Biochemist: The target is the DUF1491 domain-containing protein from Aquisalinus, and the binder is an antibody Fv.
Target sequence: MIRIKTAIFVDAWRRRCQQGGAFATVLRRGDGDAGMVAVRVYQRGEPMRVWMETRDINGERAWRDLTRGGASEQEADRLLEREVSFDPDLWIVEVEDREGRPFLQEKLLDDGEM
Starting antibody, heavy and light chains: VH: QVQLQESGPGLVKPSETLSLTCTVSGGSLSDVDFPWGWIRQPPGKGLEWIGSINFRRIPRYNPSLKSRVTISVDTSKNQFSLKMNSMTAADTAVYYCARKARGPPLDDPEELDKRRSYWGQGTLVTVSS VL: QSALTQPPSVSGAPGQRVAISCTGSSAGSEIESAVHWYQQLPRTAPKLLIYGNDLRYSGVPDRFSGSQSGTSASLVITGLQPEDEADYFCQSVDLSLKATVFGTGTKVTVL

Co-folded model of the target and the binder:
């Protein structure tokens, strides 16, 4: 029930990326208190990944891959443009990492999981 | 299937407060994937978004209505509600509750359908002496 | 607060093509400019037909298509059928107000 403000979550995520040697950028600032977060993962020479915040069956924060394992940058942009058109409070952040890590500490769900 | 049903009075006197409830079945208000909203439509006119509420229960309101609107959630009853103060004849409309849509993962038309919007059938609220 | 502008009505004979414009889309940045389209049959709630400019839900005939260019979007109905007679609304977001906005609505009449 107690939730960290989204801006604080994003700040912690950015520092975790920096400590891992990755470059983190806020592409779109959403609602600082309650916004959902989408994380774009850029790895040079590889398709983009986009992880969308969700909850698992137990109500714990989890992440769903919207890109089915990979997308062009243009496809990732289009996906997120559509999401924002129904949810203007959405944060969009990006990490550039040599190993393609999202630096997310919660579950990464497959397509069939809740 | 997710189903939504509006309930509340069909007649409100001027200056009084409208109170409507949306009961959700076949789905959960705690589903973080979907925001939930209220929309109204004056007879013979277009749609006006009133407000939405997300999984963290923080409402967002149409700026033109914000001063007199409150949206709240009762997860124990799987319901969300609209209160609108200071009703006038201009507020006469069909009021809808809805689950907002989400987009699918790439190249996944089945997920598009699963993430579709659902609307209640609407309830006419008339403001009259 | 301004709605998206649509023509009040368009008409066509069965089999013809009609187009509905939606102008003044309120997306403020490139990733926030998508437009959605609803159909509202008489005495029913609106139904979302087209998600994010051009994604059609299953069950929506492929004679319905959407597109966007700049701050203008379009819904096109080819092969117009009598059951297509309805009101059509576009919807997007005003990014500065963080508000959902609907178009003014278009009545499609099948002659």
């Amino acid at each position: 029930m107690i939730r960290i403000k989204t801006a604080i979550f994003v700040d912690a995520w950015r520092r975790r990326c920096q400590q891992g040697g990755a470059f983190a950028t806020v592409l779109r600032r959403g609602d600082g208190d309650a916004g959902m977060v989408a994380v774009r993962v850029y790895q040079r020479g590889e398709p983009m990944r986009v992880w969308m915040e969700t909850r698992d069956i137990n109500g714990e924060r989890a992440w769903r891959d919207l890109t089915r394992g990979g997308a062009s940058e243009q496809e990732a942009d289009r996906l997120l443009e559509r999401e924002v058109s129904f949810d203007p409070d959405l944060w969009i952040v990006e990490v550039e990492d040599r190993e393609g890590r999202p630096f997310l500490q919660e579950k990464l769900l497959d397509d069939g999981e809740m | 299937q997710v189903q939504l049903q509006e309930s509340g009075p069909g007649l409100v006197k001027p200056s009084e407060t409208l109170s409507l409830t949306c009961t959700v079945s076949g789905g959960s208000l705690s589903d973080v994937d979907f925001p939930w909203g209220w929309i109204r439509q004056p007879p013979g006119k277009g749609l006006e978004w009133i407000g939405s509420i997300n999984f963290r229960r923080i409402p967002r309101y149409n700026p033109s209505l914000k001063s007199r609107v409150t949206i709240s959630v009762d997860t124990s009853k799987n319901q969300f509600s609209l209160k609108m103060n200071s009703m006038t004849a201009a507020d006469t409309a069909v009021y809808y509750c809805a689950r907002k849509a989400r987009g699918p993962p790439l190249d996944d038309p089945e997920e598009l359908d699963k993430r579709r919007s659902y609307w209640g059938q609407g309830t006419l609220v008339t403001v009259s002496s | 607060q301004s709605a998206l502008t649509q023509p009040p009505s368009v008409s066509g004979a069965p089999g013809q093509r009609v187009a509905i414009s939606c102008t003044g889309s309120s997306a403020g940045s490139e990733i926030e400019s998508a437009v959605h389209w609803y159909q509202q049959l008489p005495r029913t709630a609106p139904k979302l037909l087209i998600y994010g400019n051009d994604l059609r839900y299953s069950g929506v005939p492929d004679r319905f298509s959407g597109s966007q260019s700049g701050t203008s979007a379009s819904l096109v109905i080819t092969g117009l059928q009598p059951e297509d007679e309805a009101d059509y609304f576009c919807q997007s977001v005003d990014l500065s107000l963080k508000a959902t906005v609907f178009g003014t609505g278009t009545k499609v009449t099948v002659l």
Residues are numbered sequentially along each chain. All structures and binding effects discussed here are computed predictions, and none has been measured. The first candidate combines heavy D108Q, in CDR-H3, with light G52S, in CDR-L2. How does it compare with the start?

Structural biologist: It is predicted to weaken binding sharply, so the start remains the running best. Heavy Asp108 only grazes target Arg68, while light Gly52 makes a backbone hydrogen bond to target Arg82. With both changes, the model finds no reliable way to dock the antibody, so there are no new contacts to compare. Losing a negative charge near Arg68 may hurt, but so slight a contact hardly explains so large a drop.

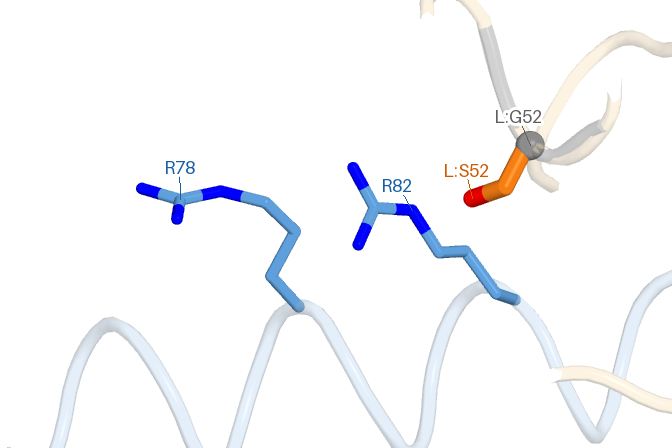
Light G52S near target Arg78 and Arg82, with the variant laid onto the earlier design's pose; the old side chain is gray, the new one orange and the target's residues blue. In every panel, a dashed line is a polar contact in that particular model; the discussion ignores those that don't recur across predictions.

Biochemist: The next candidate makes four changes to the start: heavy R102L in CDR-H3, light I31T in CDR-L1, light Y51F in the framework and light G52L in CDR-L2.

Structural biologist: Binding is predicted to diminish greatly, and the start stays in place. Heavy Arg102 forms salt bridges with target Glu83 and Asp87. In the light chain, Ile31 packs against target Glu81 and Ile92 and shares a backbone hydrogen bond with Glu81. Tyr51 uses its side chain to hydrogen-bond the backbone of Arg82, and Gly52 bonds the same residue through its own backbone. The variant has no trustworthy docked pose. A likely factor is that uncharged Leu102 cannot replace the salt bridges, though the four effects cannot be separated.

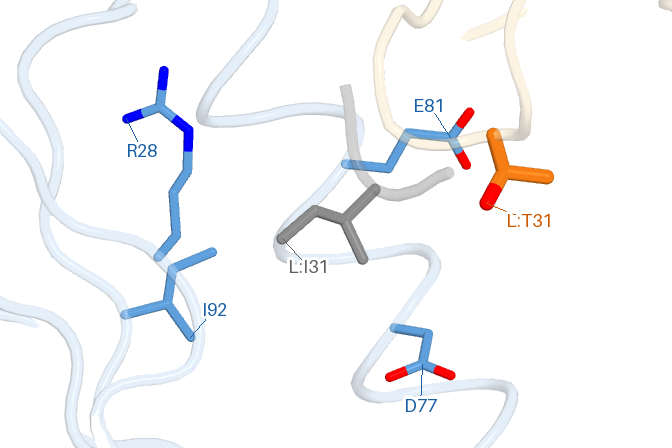
Light I31T near target Arg28, Asp77, Glu81 and Ile92, with the variant laid onto the earlier design's pose.

Biochemist: Now heavy A101P, in CDR-H3, is paired with light K98R, in CDR-L3.

Structural biologist: This candidate is predicted to strengthen binding, and it becomes the running best with both changes carried forward. Heavy Pro101 packs on target Phe86, just as Ala101 did. Light Lys98 had packed only on target Pro88. Arg98 also reaches Gly30 and Asp89, forming a salt bridge with Asp89 and a side-chain hydrogen bond to the backbone of Gly30, despite lying near the like charge of Arg28. The added contacts with Asp89 and Gly30 plausibly help, but the pairing does not prove that Arg98 deserves the credit. Elsewhere, light Tyr51 loses its hydrogen bond to Arg82.

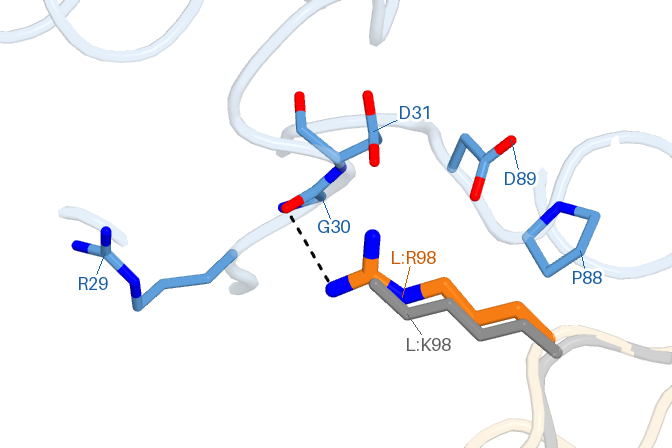
Light K98R near target Arg29, Gly30, Asp31, Pro88 and Asp89.

Biochemist: On that background, four changes come together: heavy V32T in CDR-H1, heavy R60L in CDR-H2, heavy P101F in CDR-H3 and light Y51F in the framework.

Structural biologist: A large loss of binding is predicted, so none of the four is kept. In the running best, heavy Val32 packs on target Arg55, heavy Arg60 makes salt bridges with target Asp31 and Asp89, and heavy Pro101 packs on Phe86. Light Tyr51 still packs on Arg82 and Phe86. Again, no dependable pose emerges for the variant. Leu60 has no charge to offer the two aspartates, which may be part of the problem, but the other changes could matter as much.

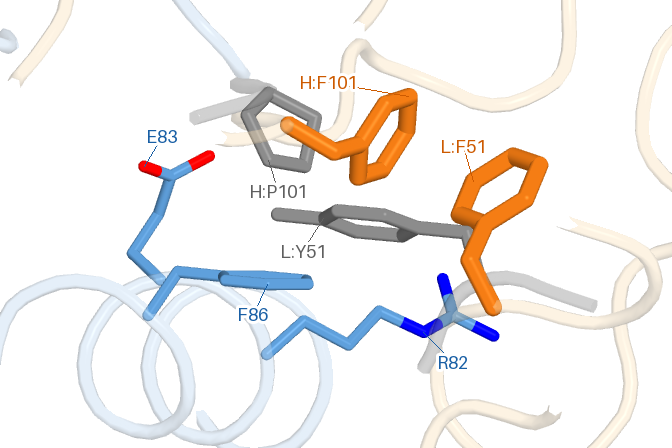
Light Y51F and heavy P101F near target Arg82, Glu83 and Phe86, with the variant laid onto the earlier design's pose.

Biochemist: What about heavy D33I, in CDR-H1, together with heavy G103R, in CDR-H3?

Structural biologist: Together they are predicted to weaken binding severely, and the running best is unchanged. Heavy Asp33 has a hydrogen bond to target Thr54 and a salt bridge with Arg64, and heavy Gly103 makes a backbone hydrogen bond to Glu83. The modelled variant gives no reliable pose. Ile33 can form neither of Asp33's polar contacts, a plausible contributor, while the effect of Arg103 remains unresolved.

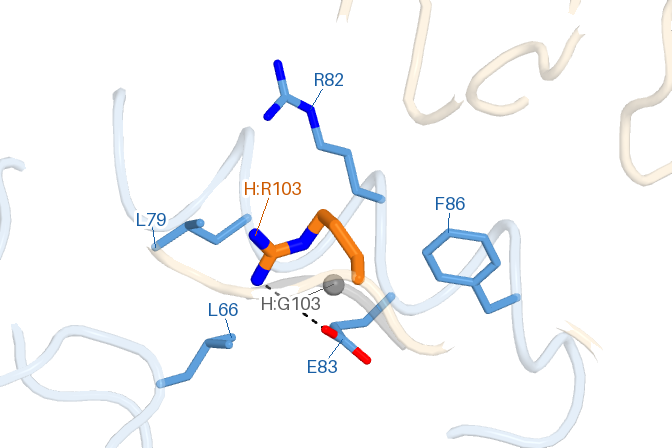
Heavy G103R near target Leu66, Leu79, Arg82, Glu83 and Phe86.

Biochemist: The next set is heavy P35A in CDR-H1, light S33P in CDR-L1, and light S92R and L95E in CDR-L3.

Structural biologist: Binding is predicted to strengthen, and all four changes join the running best. Light Glu95 gains a salt bridge with target Arg28, which Leu95 had merely approached. Light Ser33 gives up its hydrogen bonds to the backbones of Glu81 and Ser85, but Pro33 packs on Val84 and Ser85. Neither heavy Ala35 nor light Arg92 makes a steady target contact.

The whole pose also shifts. Heavy Pro104 now packs on Arg82, Glu83 and Phe86, while heavy Asp33 loses Thr54 and heavy Arg56 loses Thr6 and Glu53. Opposite charges at light Glu95 and target Arg28 offer one likely reason for the gain, though the shift prevents a clean assignment.

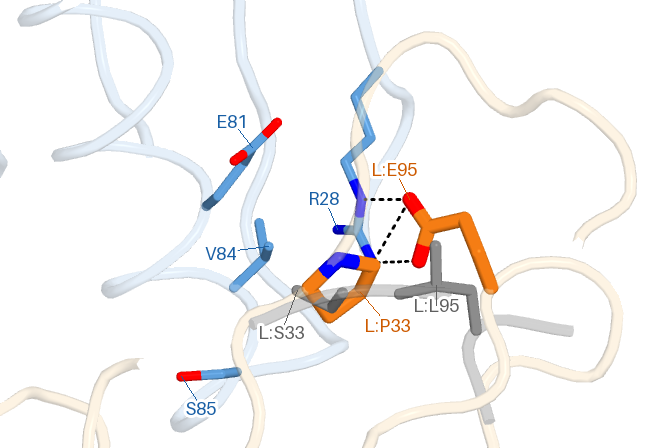
Light S33P and L95E near target Arg28, Glu81, Val84 and Ser85.

Biochemist: From this new background, consider heavy F34Y, in CDR-H1, with light R98K, in CDR-L3.

Structural biologist: Predicted binding is about the same, so the running best keeps Phe34 and Arg98. Neither Phe34 nor Tyr34 touches the target steadily. In the shifted pose, light Arg98 packs on target Arg28 and hydrogen-bonds the backbone of Arg29. Lys98 keeps the packing but loses that bond. Elsewhere, light Glu32 gains a backbone hydrogen bond to Glu81 as light Ile31 loses its packing on Val84. These small exchanges may roughly cancel.

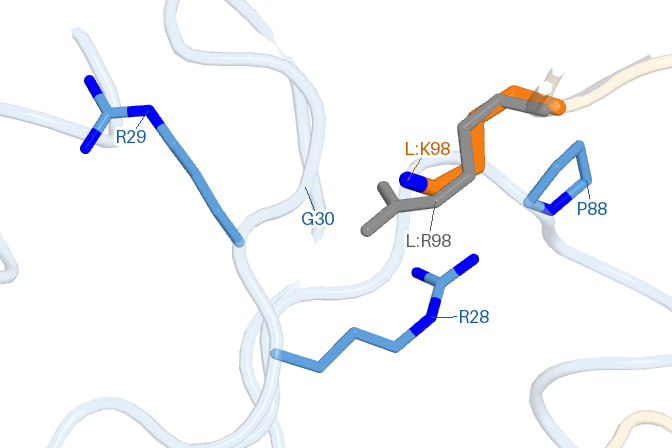
Light R98K near target Arg28, Arg29, Gly30 and Pro88.

Biochemist: Heavy G103R returns, this time with light A34R in CDR-L1.

Structural biologist: The pair is predicted to weaken binding, and neither change is retained. Heavy Gly103 had only brushed target Glu83 and Phe86; Arg103 forms a salt bridge with Glu83 and packs on Met36, but sits near Arg64. Light Ala34 had shared a backbone hydrogen bond with Glu81. Arg34 instead bonds to Ser85 and packs on Ser85 and Phe86, close to Arg82.

The pose shifts again, costing heavy Pro101 its packing on Phe86 and light Pro33 its packing on Val84. Both new arginines lie near target arginines, so charge repulsion may outweigh their added contacts.

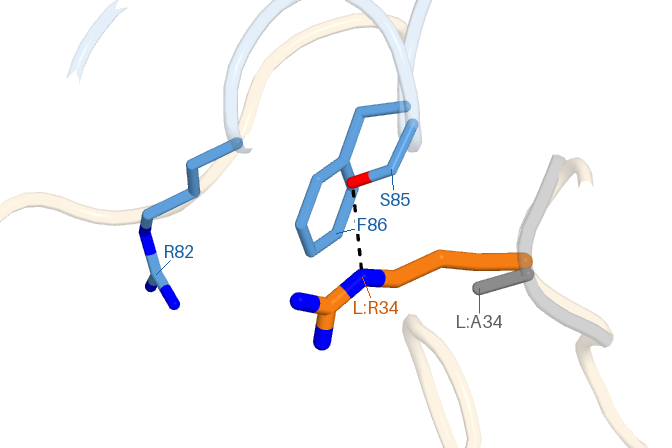
Light A34R near target Arg82, Ser85 and Phe86, with the old binder laid onto the new pose.

Biochemist: Another candidate has heavy G103R and P104I, both in CDR-H3, plus light V93I and R98G, both in CDR-L3.

Structural biologist: It is predicted to diminish binding greatly, leaving the running best as it was. This time a pose can be read. Heavy Arg103 hydrogen-bonds target Thr54 but lies near the like charge of Arg64. Heavy Pro104 had packed on Arg82, Glu83 and Phe86, whereas Ile104 keeps only Phe86. Light Ile93 retains Val93's packing on Ser85 and Pro88. Light Gly98 has no steady target contact, so Arg98's packing on Arg28 and its bond to Arg29 disappear. That lost side chain may contribute, but the combination hides its share.

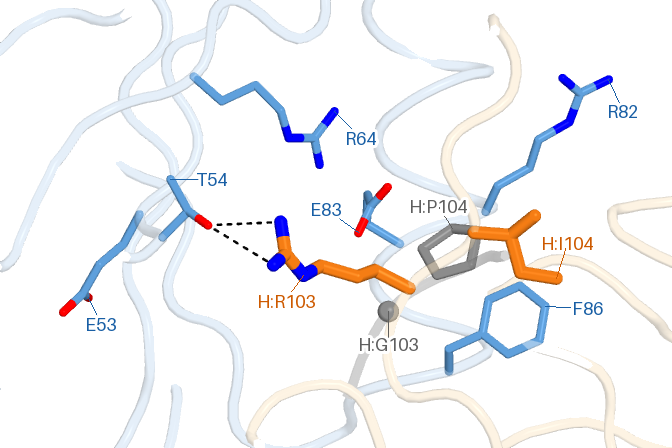
Heavy G103R and P104I near target Glu53, Thr54, Arg64, Arg82, Glu83 and Phe86.

Biochemist: Light R98G also appears with light H36Y, in CDR-L1.

Structural biologist: A steep loss of binding is predicted here too, and both original residues stay. Light His36 hydrogen-bonds target Ser85, including its backbone, and packs on Ser85 and Phe86. Arg98 supplies the contacts with Arg28 and Arg29 described above. No credible pose is found for the variant. Tyr36 is larger than histidine and may fit poorly against Ser85 and Phe86, but the loss of Arg98's side chain could be equally important.

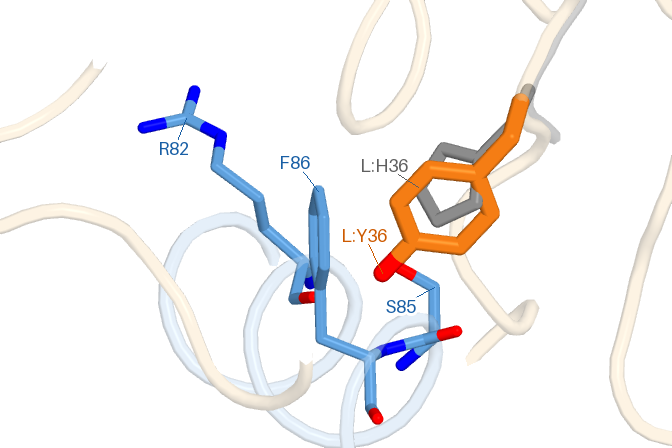
Light H36Y near target Arg82, Ser85 and Phe86, with the variant laid onto the earlier design's pose.

Biochemist: Next, heavy F55G in CDR-H2 joins light I31L in CDR-L1.

Structural biologist: This candidate is predicted to weaken binding by a wide margin, so the running best holds. Heavy Phe55 packs on target Ala34, and light Ile31 packs on Val84 and Ile92. With both replaced, the model cannot settle on a pose. Gly55 removes a whole aromatic side chain, probably the more drastic loss, but no candidate tests it alone.

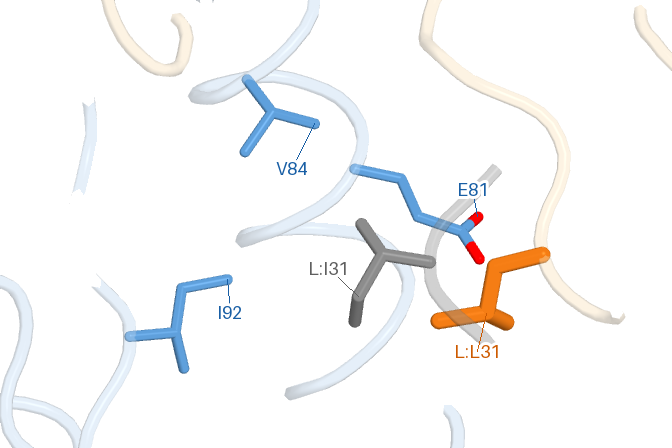
Light I31L near target Glu81, Val84 and Ile92, with the variant laid onto the earlier design's pose.

Biochemist: Heavy D33N, in CDR-H1, is then combined with light E30Y, in CDR-L1.

Structural biologist: The pair is predicted to boost binding, and both changes enter the running best. Since the earlier shift in pose, heavy Asp33 has only skimmed target Met36, and Asn33 makes no steady contact. Light Glu30 had lain loosely near Leu27 and Glu81, while Tyr30 packs on Leu27 and Ile92. An aromatic side chain suits these nonpolar neighbors better than a charged one, which probably helps. Light Ile31 loses its packing on Val84 in exchange.

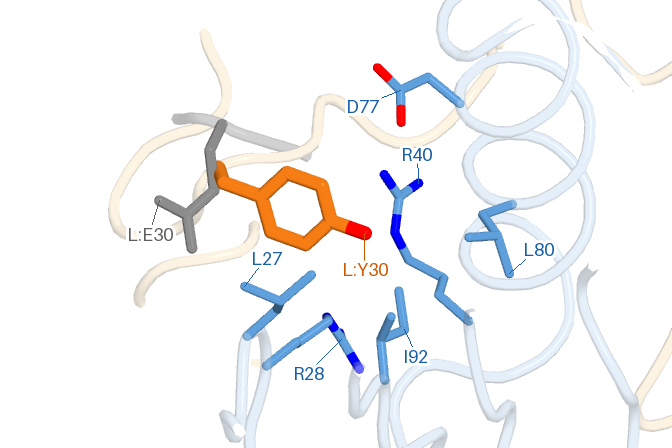
Light E30Y near target Leu27, Arg28, Arg40, Asp77, Leu80 and Ile92.

Biochemist: On the updated background, heavy P104I, in CDR-H3, is tried with light P33S, in CDR-L1.

Structural biologist: Binding is predicted to weaken, so both prolines remain. Heavy Ile104 trades Pro104's packing on target Arg82, Glu83 and Phe86 for backbone hydrogen bonds to Arg82 and Glu83. Light Ser33 still packs on Ser85 but no longer on Val84. Nearby, heavy Pro105 moves from Phe86 to Arg64, and the salt bridge with Arg68 passes from heavy Asp107 to Asp108. Reduced nonpolar packing on Phe86 and Val84 is a reasonable explanation.

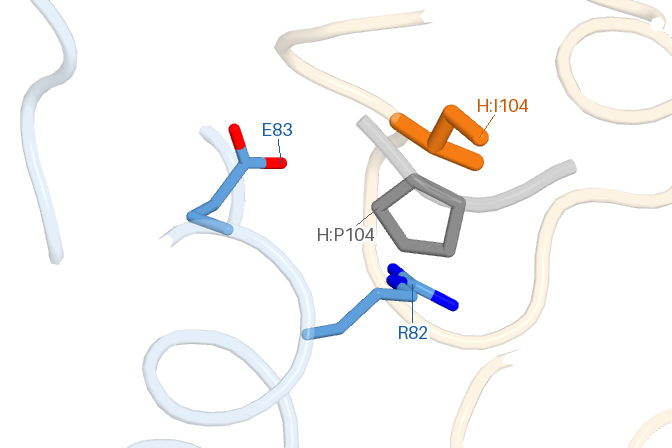
Heavy P104I near target Arg82 and Glu83, with the old binder laid onto the new pose.

Biochemist: And light P33L with light A34M, neighbors in CDR-L1?

Structural biologist: They too are predicted to diminish binding, and the running best keeps Pro33 and Ala34. Light Leu33 makes no steady target contact. Met34 packs on Glu81, Arg82 and Ser85 but loses Ala34's backbone hydrogen bond with Glu81. Around them, light Tyr30 leaves Leu27 and light Ile31 leaves Leu80. The larger side chains may disturb this part of the loop, though the two changes cannot be judged separately.

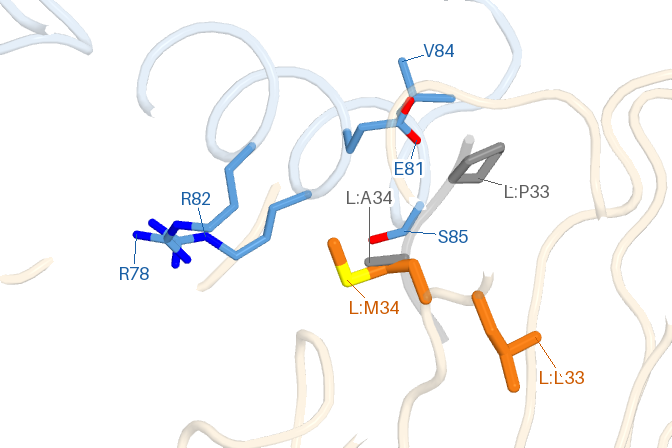
Light A34M and P33L near target Arg78, Glu81, Arg82, Val84 and Ser85.

Biochemist: Which design is best overall?

Structural biologist: The one carrying heavy D33N, P35A and A101P with light E30Y, S33P, S92R, L95E and K98R. Its predicted binding is far stronger than the start's.
Final antibody, heavy and light chains: VH: QVQLQESGPGLVKPSETLSLTCTVSGGSLSDVNFAWGWIRQPPGKGLEWIGSINFRRIPRYNPSLKSRVTISVDTSKNQFSLKMNSMTAADTAVYYCARKPRGPPLDDPEELDKRRSYWGQGTLVTVSS VL: QSALTQPPSVSGAPGQRVAISCTGSSAGSYIEPAVHWYQQLPRTAPKLLIYGNDLRYSGVPDRFSGSQSGTSASLVITGLQPEDEADYFCQRVDESLRATVFGTGTKVTVL

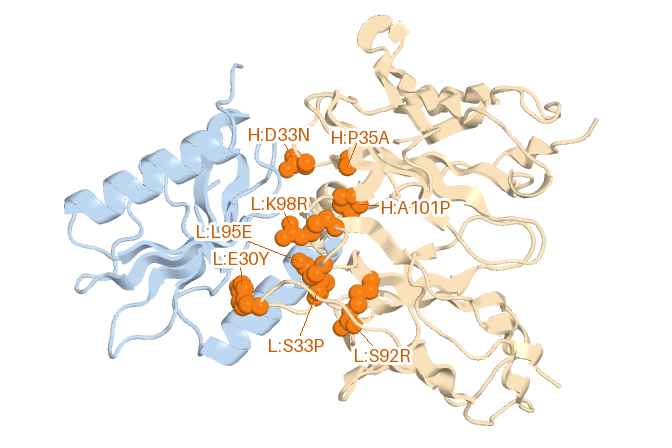
The whole final complex, with the target pale blue, the binder pale orange, and the side chains that differ from the start shown as orange spheres.

Biochemist: So what does this target want from a binder?

Structural biologist: The predictions favor matching a surface that mixes charged and nonpolar patches. In the light chain, they favor an aromatic residue at 30 against target Leu27 and Ile92, and an acid at 95 facing Arg28. Position 98 appears to want a long, positively charged side chain: arginine and lysine score alike in the shifted pose, while both candidates with glycine fall sharply. Proline at 33 is favored over serine or leucine, and small Ala34 over arginine or methionine. His36 is worth keeping against Ser85 and Phe86.

In the heavy chain, the predictions favor Arg60 and Arg102 facing target Asp89 and Asp87, with Pro101 and Pro104 packed around Phe86. They advise against arginine at 103, which accompanies a loss every time it appears, and against isoleucine at 104. Position 33 tolerates asparagine once the pose has shifted, while isoleucine there accompanies a large loss in the earlier pose.

Every candidate joins at least two changes, so these preferences are inferences from combinations. Testing the changes singly would show which ones truly carry the predicted effect.